How does a small protein hold on to a surface that is part exposed strand, part greasy helix and part charge? The target, a Roadblock/LAMTOR2 domain-containing protein from Propionibacteriaceae, offers backbone hydrogen bonds from R80 to Y85, hydrophobic side chains at L66, I70 and L76, and positive charges at R69, R73 and R80. All structures and outcomes here are computed predictions, with nothing measured in an assay.

The target sequence: MTVLNVAQRREKKTEELRRVVAQLREHVPELYGVMVASIDGLAIAHDFPEEDAERMAAMAATALGLGNRITERSNLGELREAVIYGERGHLVVYSAGSDVVLVFTGPSRSNLGLMRVEARAAAVEIKQILSLDEDEPAEPAGESA

The starting binder: MKIVFELDDGRRLQFERDDDGGVDIRLYAADSDDIIAHERLDLDDDDDDLDDIVELAIAFLIRILNQ

A model of the two together, with the target as the first chain:
Amino acid sequence: MTVLNVAQRREKKTEELRRVVAQLREHVPELYGVMVASIDGLAIAHDFPEEDAERMAAMAATALGLGNRITERSNLGELREAVIYGERGHLVVYSAGSDVVLVFTGPSRSNLGLMRVEARAAAVEIKQILSLDEDEPAEPAGESA
Amino acid sequence: MKIVFELDDGRRLQFERDDDGGVDIRLYAADSDDIIAHERLDLDDDDDDLDDIVELAIAFLIRILNQ
Repeated sequence: MTVLNVAQRREKKTEELRRVVAQLREHVPELYGVMVASIDGLAIAHDFPEEDAERMAAMAATALGLGNRITERSNLGELREAVIYGERGHLVVYSAGSDVVLVFTGPSRSNLGLMRVEARAAAVEIKQILSLDEDEPAEPAGESA
Repeated sequence: MKIVFELDDGRRLQFERDDDGGVDIRLYAADSDDIIAHERLDLDDDDDDLDDIVELAIAFLIRILNQ
């Protein structure tokens, strides 16, 4: 049995997130790109060109942060998604846990219904990947006392 | 440019800014295009800060929803 340290757990999670990105692109081939980002605007796993990834992560974090501020302070309910409609397409941001967002882009007239179904499934998987070690044992696994 | 926030219950909060400086805020019903509430914010040049727009939106929503 292998006990992973913090850095190894982070790298394993990143690899699993890259798999989720790839699977989403396979399931919804019309997407221009997919990203998992932090709420602080840092791209974690994505298939965009790097110059676009930084900008999109920042935009996604800002949009979700604004939506959360509004809904929380107005007692309006929980935010499910934010969509930015632009001239070249849509940018969709889904919450995937307390610190992470799922971001994807597609053409302006894309099938948002299919995208949402697949995005919801991906967000659940991302939450599971990130929550696997939230209940780490207080003491090392191994021999009993 | 238009931003839409969808809530867990299916209602949608839409912000739309045109080139003339106004921001339309609309709250749509969960399963239709029925408008529950609508407000247009006319922004001064001094009120272009994103935080100012958010605070105005929050004040509007509190007024509408908490009657």

The binder pairs its first strand with the target's strand and lays its helix against the target's helix. Each trial makes replacements in the best binder so far, called the parent.

Do R to Y at position 11 and E to D at position 55 improve affinity for the target?

Result: No, predicted affinity drops. The binder's R11, on its second strand, donates a hydrogen bond to the backbone of target L76, whereas Y11 finds no steady partner. On the binder's helix, the shorter D55 keeps the salt bridge to target R69 but loses R73. Either loss could matter, and the parent stays.

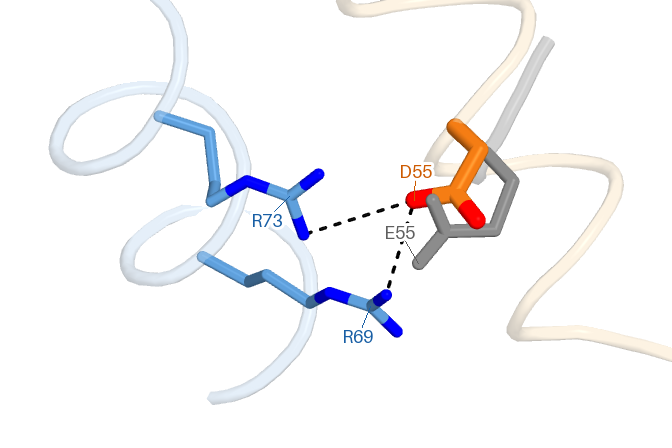
E to D at position 55 beside target R69 and R73, with the old side chain gray, the new one orange and target residues blue. Only one of the repeated predictions is pictured each time, with dashes for its possible hydrogen bonds; only those that persist from model to model count as bonds in the text.

Would a variant with V to I at position 4 and I to M at position 58 be preferred over the parent?

Result: No, the parent is predicted to bind better. Its V4 pairs with the backbone of target V83 and rests on Y85, while its helical I58 lies against target I70 and R73. The variant cannot be placed reliably, so contacts offer no explanation.

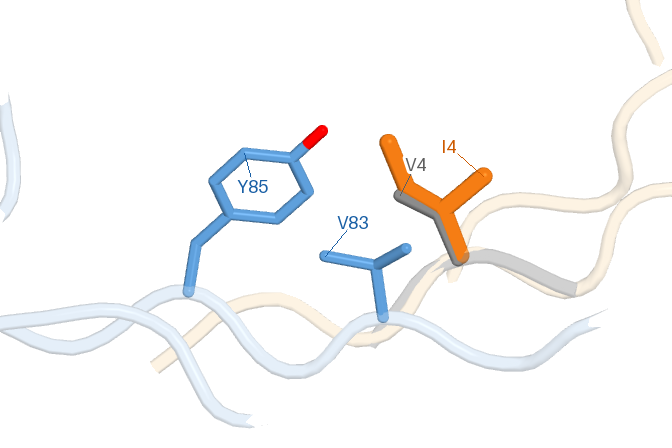
V to I at position 4, with target V83 and Y85.

If we introduce I to L at position 3 and V to A at position 54, does binding go down?

Result: No, predicted binding goes up, and both replacements are carried forward. The binder's L3 only grazes target I84, where I3 sat firmly. On the binder's helix, A54 keeps target I70 but gives up L66, as does L50. Thinner contacts do not explain a gain, and neither replacement can claim it alone.

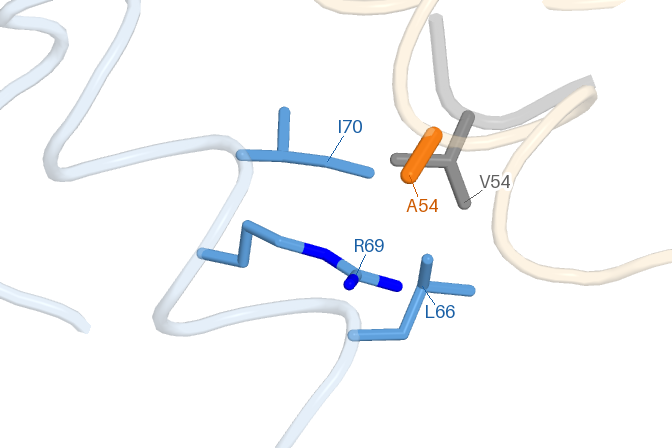
V to A at position 54, with target L66, R69 and I70.

Do E to M at position 6 and L to N at position 61 do anything to binding?

Result: Yes, they are predicted to weaken it. The binder's M6 keeps the strand's backbone hydrogen bonds but forfeits salt bridges to target R80 and R116. On the helix, the polar N61 retains target S74 and loses the hydrophobic L76. The binder's E55 also releases target R73, leaving several possible causes.

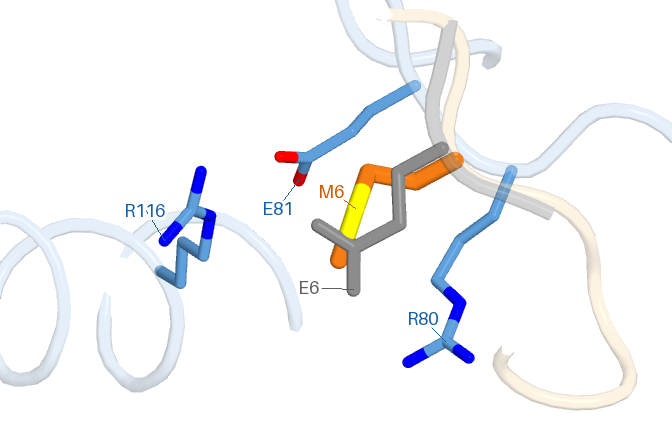
E to M at position 6, with target R80, E81 and R116.

Does A to G at position 57 improve affinity?

Result: No, computed affinity falls. The methyl group of the binder's A57 rests on target I70, and glycine has nothing to put there. Glycine also tends to loosen helices, so packing and helix stability may both suffer.

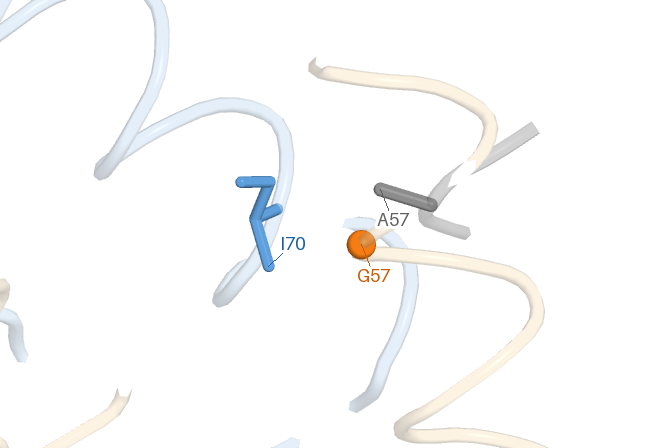
A to G at position 57, with target I70.

Would F to L at position 5, together with L to V at position 61, be preferred over the parent?

Result: No, the prediction favors the parent. From the first strand, the binder's F5 spans target L66, G67, L79 and A82, and the smaller leucine misses L66. The binder's V61 still meets target S74 and L76, while its D8 loses a salt bridge to target R80. An underfilled pocket is plausible, though the replacements are not separated.

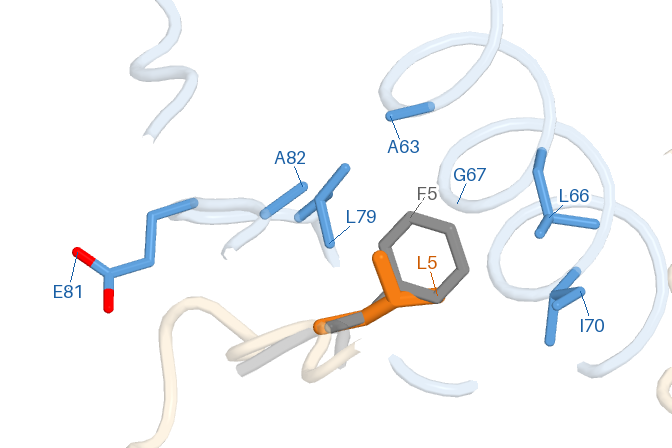
F to L at position 5, with target residues including L66, G67, L79 and A82.

With K to R at position 2 and F to L at position 15, does binding go down?

Result: No, it is predicted to rise, and this variant becomes the parent. Like lysine, the binder's R2 pairs with and leans on target Y85. Its second-strand L15 only brushes target I70, which F15 pressed against. Meanwhile, binder L3, L7 and L13 gain contact with target I84, T71 and L76, respectively. The sheet may settle better, but the credit belongs to the pair.

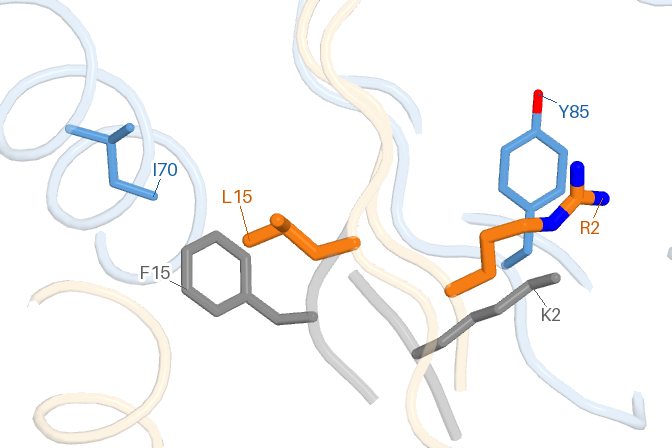
K to R at position 2 and F to L at position 15, with target I70 and Y85.

Does Y to I at position 28 do anything to binding?

Result: Yes, modelled binding weakens. Neither side chain, on the binder's third strand, touches the target steadily. Yet binder L13 and L27 leave target L76, and binder A54 leaves target I70. The effect is probably indirect, perhaps through the binder's own fold.

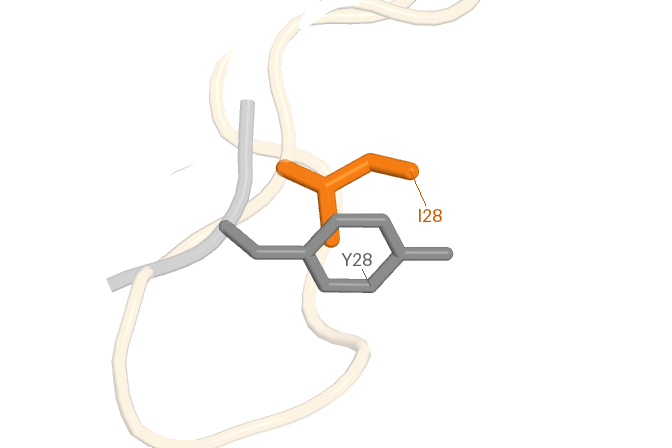
Y to I at position 28, with no target residue close enough to draw.

Does L to F at position 7 improve affinity?

Result: No, expected affinity drops. At the end of the binder's first strand, F7 meets the same target residues as leucine: T71, L76, E78 and L79. However, binder R11 loses its hydrogen bond to target L76, and binder L13 and L27 lose that residue too. The larger ring may crowd its neighbors away from the target's loop.

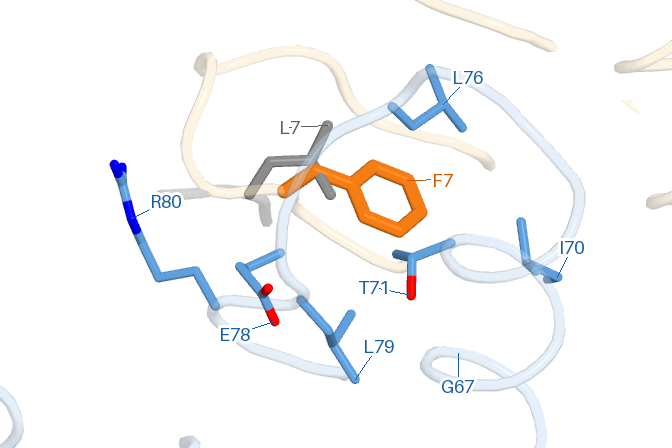
L to F at position 7, with target residues including T71, L76, E78 and L79.

Would E to T at position 6 be preferred over the parent?

Result: No, neither is predicted to bind better, so the parent stays. The binder's T6 preserves the backbone hydrogen bonds to target R80 and E81. It gives up the attraction to R80 but also escapes repulsion from E81, and these may cancel. Binder L13 and L27 again leave target L76, so that loss need not be costly.

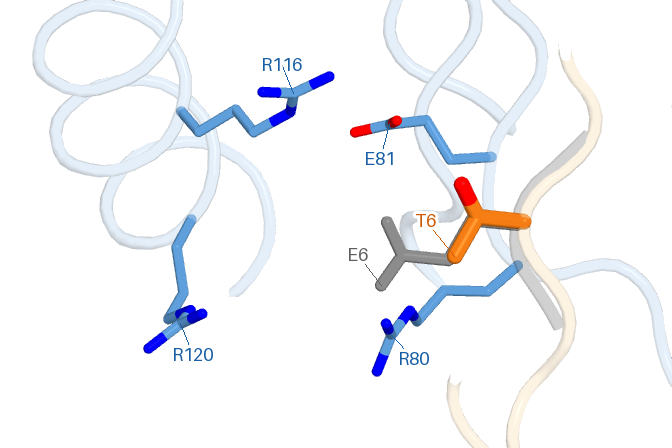
E to T at position 6, with target R80, E81, R116 and R120.

If we introduce L to K at position 3 and L to D at position 61, does binding go down?

Result: Yes, predicted binding falls sharply, and no dependable pose emerges. In the parent, L3 lies on target I84 and L61 on target S74. Burying charges where leucines sit would mean stripping away their water, a likely penalty that we cannot assign to either position alone.

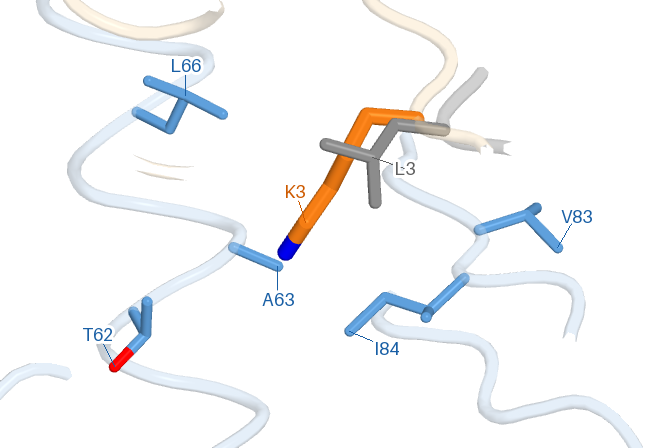
L to K at position 3, with the variant laid onto the earlier design's pose beside target T62, A63, L66, V83 and I84.

Does V to Y at position 4 do anything to binding?

Result: Yes, it weakens computed binding. The binder's Y4 keeps the backbone pairing with target V83, but its side chain lies on V83 instead of Y85. Binder A57 also loses target I70. A compact valine seems to suit this spot, consistent with the earlier isoleucine variant, although that carried a second replacement.

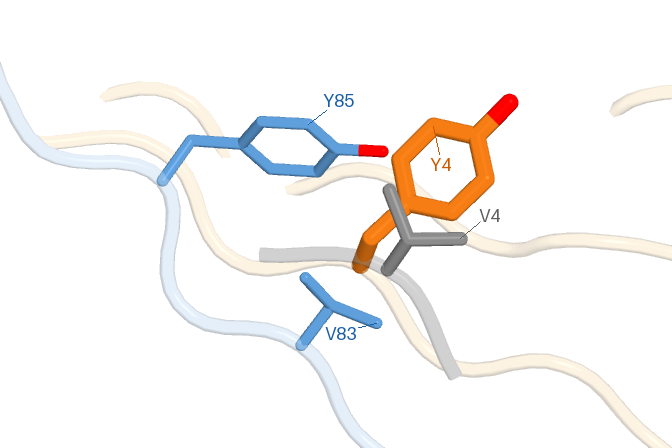
V to Y at position 4, with target V83 and Y85.

Does L to V at position 7 improve affinity?

Result: Yes, predicted affinity improves, and valine joins the parent. The binder's V7 keeps target T71, L76 and E78 and trades L79 for G77, while binder D8 gains a hydrogen bond to the backbone of target E78. Set beside the phenylalanine result, this suggests that a small, strand-favoring side chain fits the loop best. The new bond is unlikely to be the whole reason, since it also forms with phenylalanine.

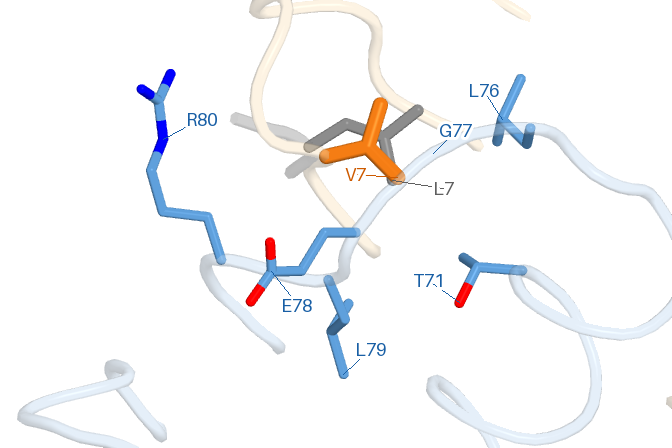
L to V at position 7, with target T71 and L76 through R80.

Would E to M at position 6, on its own, be preferred over the parent?

Result: No, the two are predicted to bind about equally, and glutamate stays. The binder's M6 keeps its backbone bonds and rests on target E81, shedding both the R80 salt bridge and the repulsion. This points toward asparagine at position 61 as the earlier liability, although the parent has since changed.

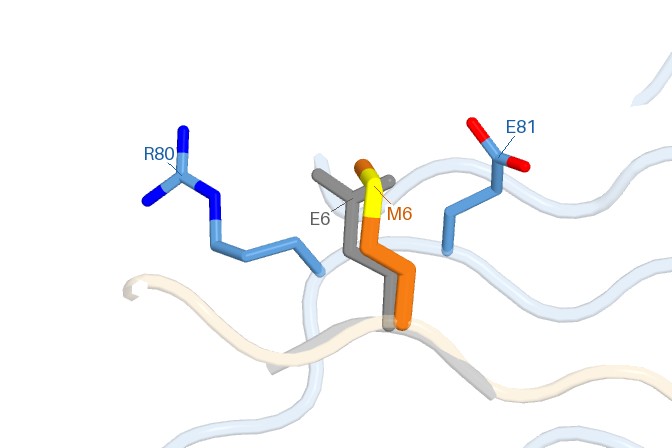
E to M at position 6, with target R80 and E81.

With L to V at position 27 and D to Q at position 51, does binding go down?

Result: Yes, modelled binding drops. On the binder's third strand, the shorter V27 no longer reaches target L76. On its helix, the neutral Q51 merely skims target R69, where D51 forms a salt bridge. The lost charge is the likelier cause, since the L27 contact has disappeared before without penalty, but this remains an inference.

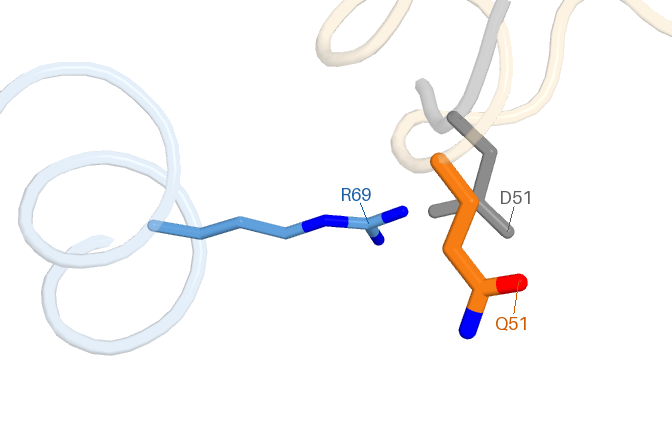
D to Q at position 51, with target R69.

Does L to V at position 13 do anything to binding?

Result: Not really, the prediction is neutral and the parent stays. From the binder's second strand, L13 only grazes target I70 and L76, and V13 grazes L76 alone. There appears to be little to lose here.

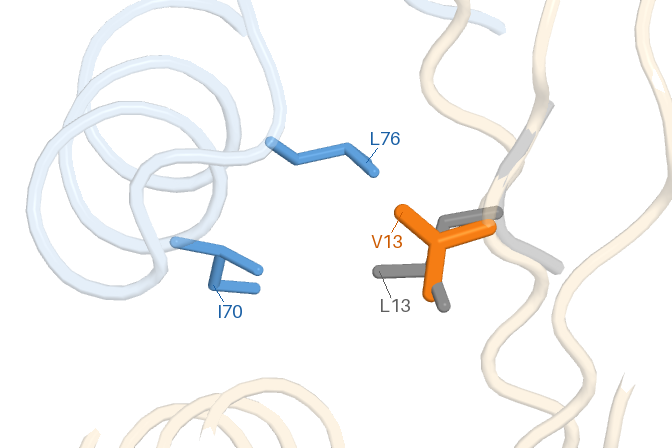
L to V at position 13, with target I70 and L76.

The best design overall carries R2, L3, V7, L15 and A54, and is predicted to bind far better than the starting binder, with a confidently modelled interface.

Its sequence: MRLVFEVDDGRRLQLERDDDGGVDIRLYAADSDDIIAHERLDLDDDDDDLDDIAELAIAFLIRILNQ

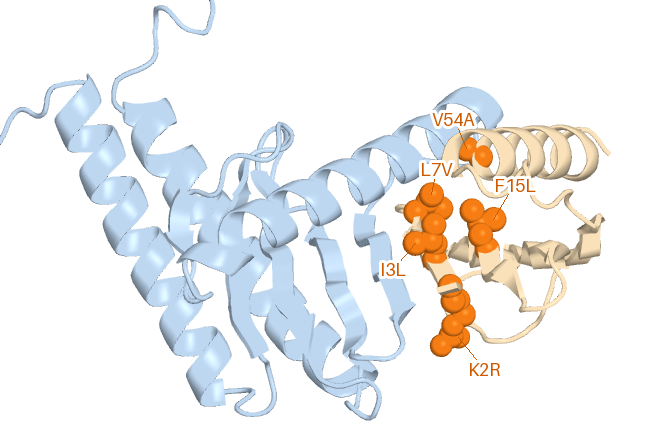
The final complex, with the target pale blue, the binder pale orange and side chains that differ from the start as orange spheres.

So what does this target want? The predictions favor a binder strand and loop, positions 2 to 8, paired with the target's backbone from Y85 to E78. They favor valine at positions 4 and 7, where aromatic rings fare worse, and alanine over glycine at position 57 against target I70. Position 6 tolerates glutamate, threonine or methionine, and position 13 accepts leucine or valine.

On evidence from paired replacements, they also favor phenylalanine at position 5, hydrophobic side chains at positions 3, 54, 58 and 61, arginine at position 11 for the backbone of target L76, and acids at positions 51 and 55 facing target R69 and R73. They argue against charging positions 3 and 61 together, and against assuming that a residue away from the interface, such as the binder's Y28, is free to change.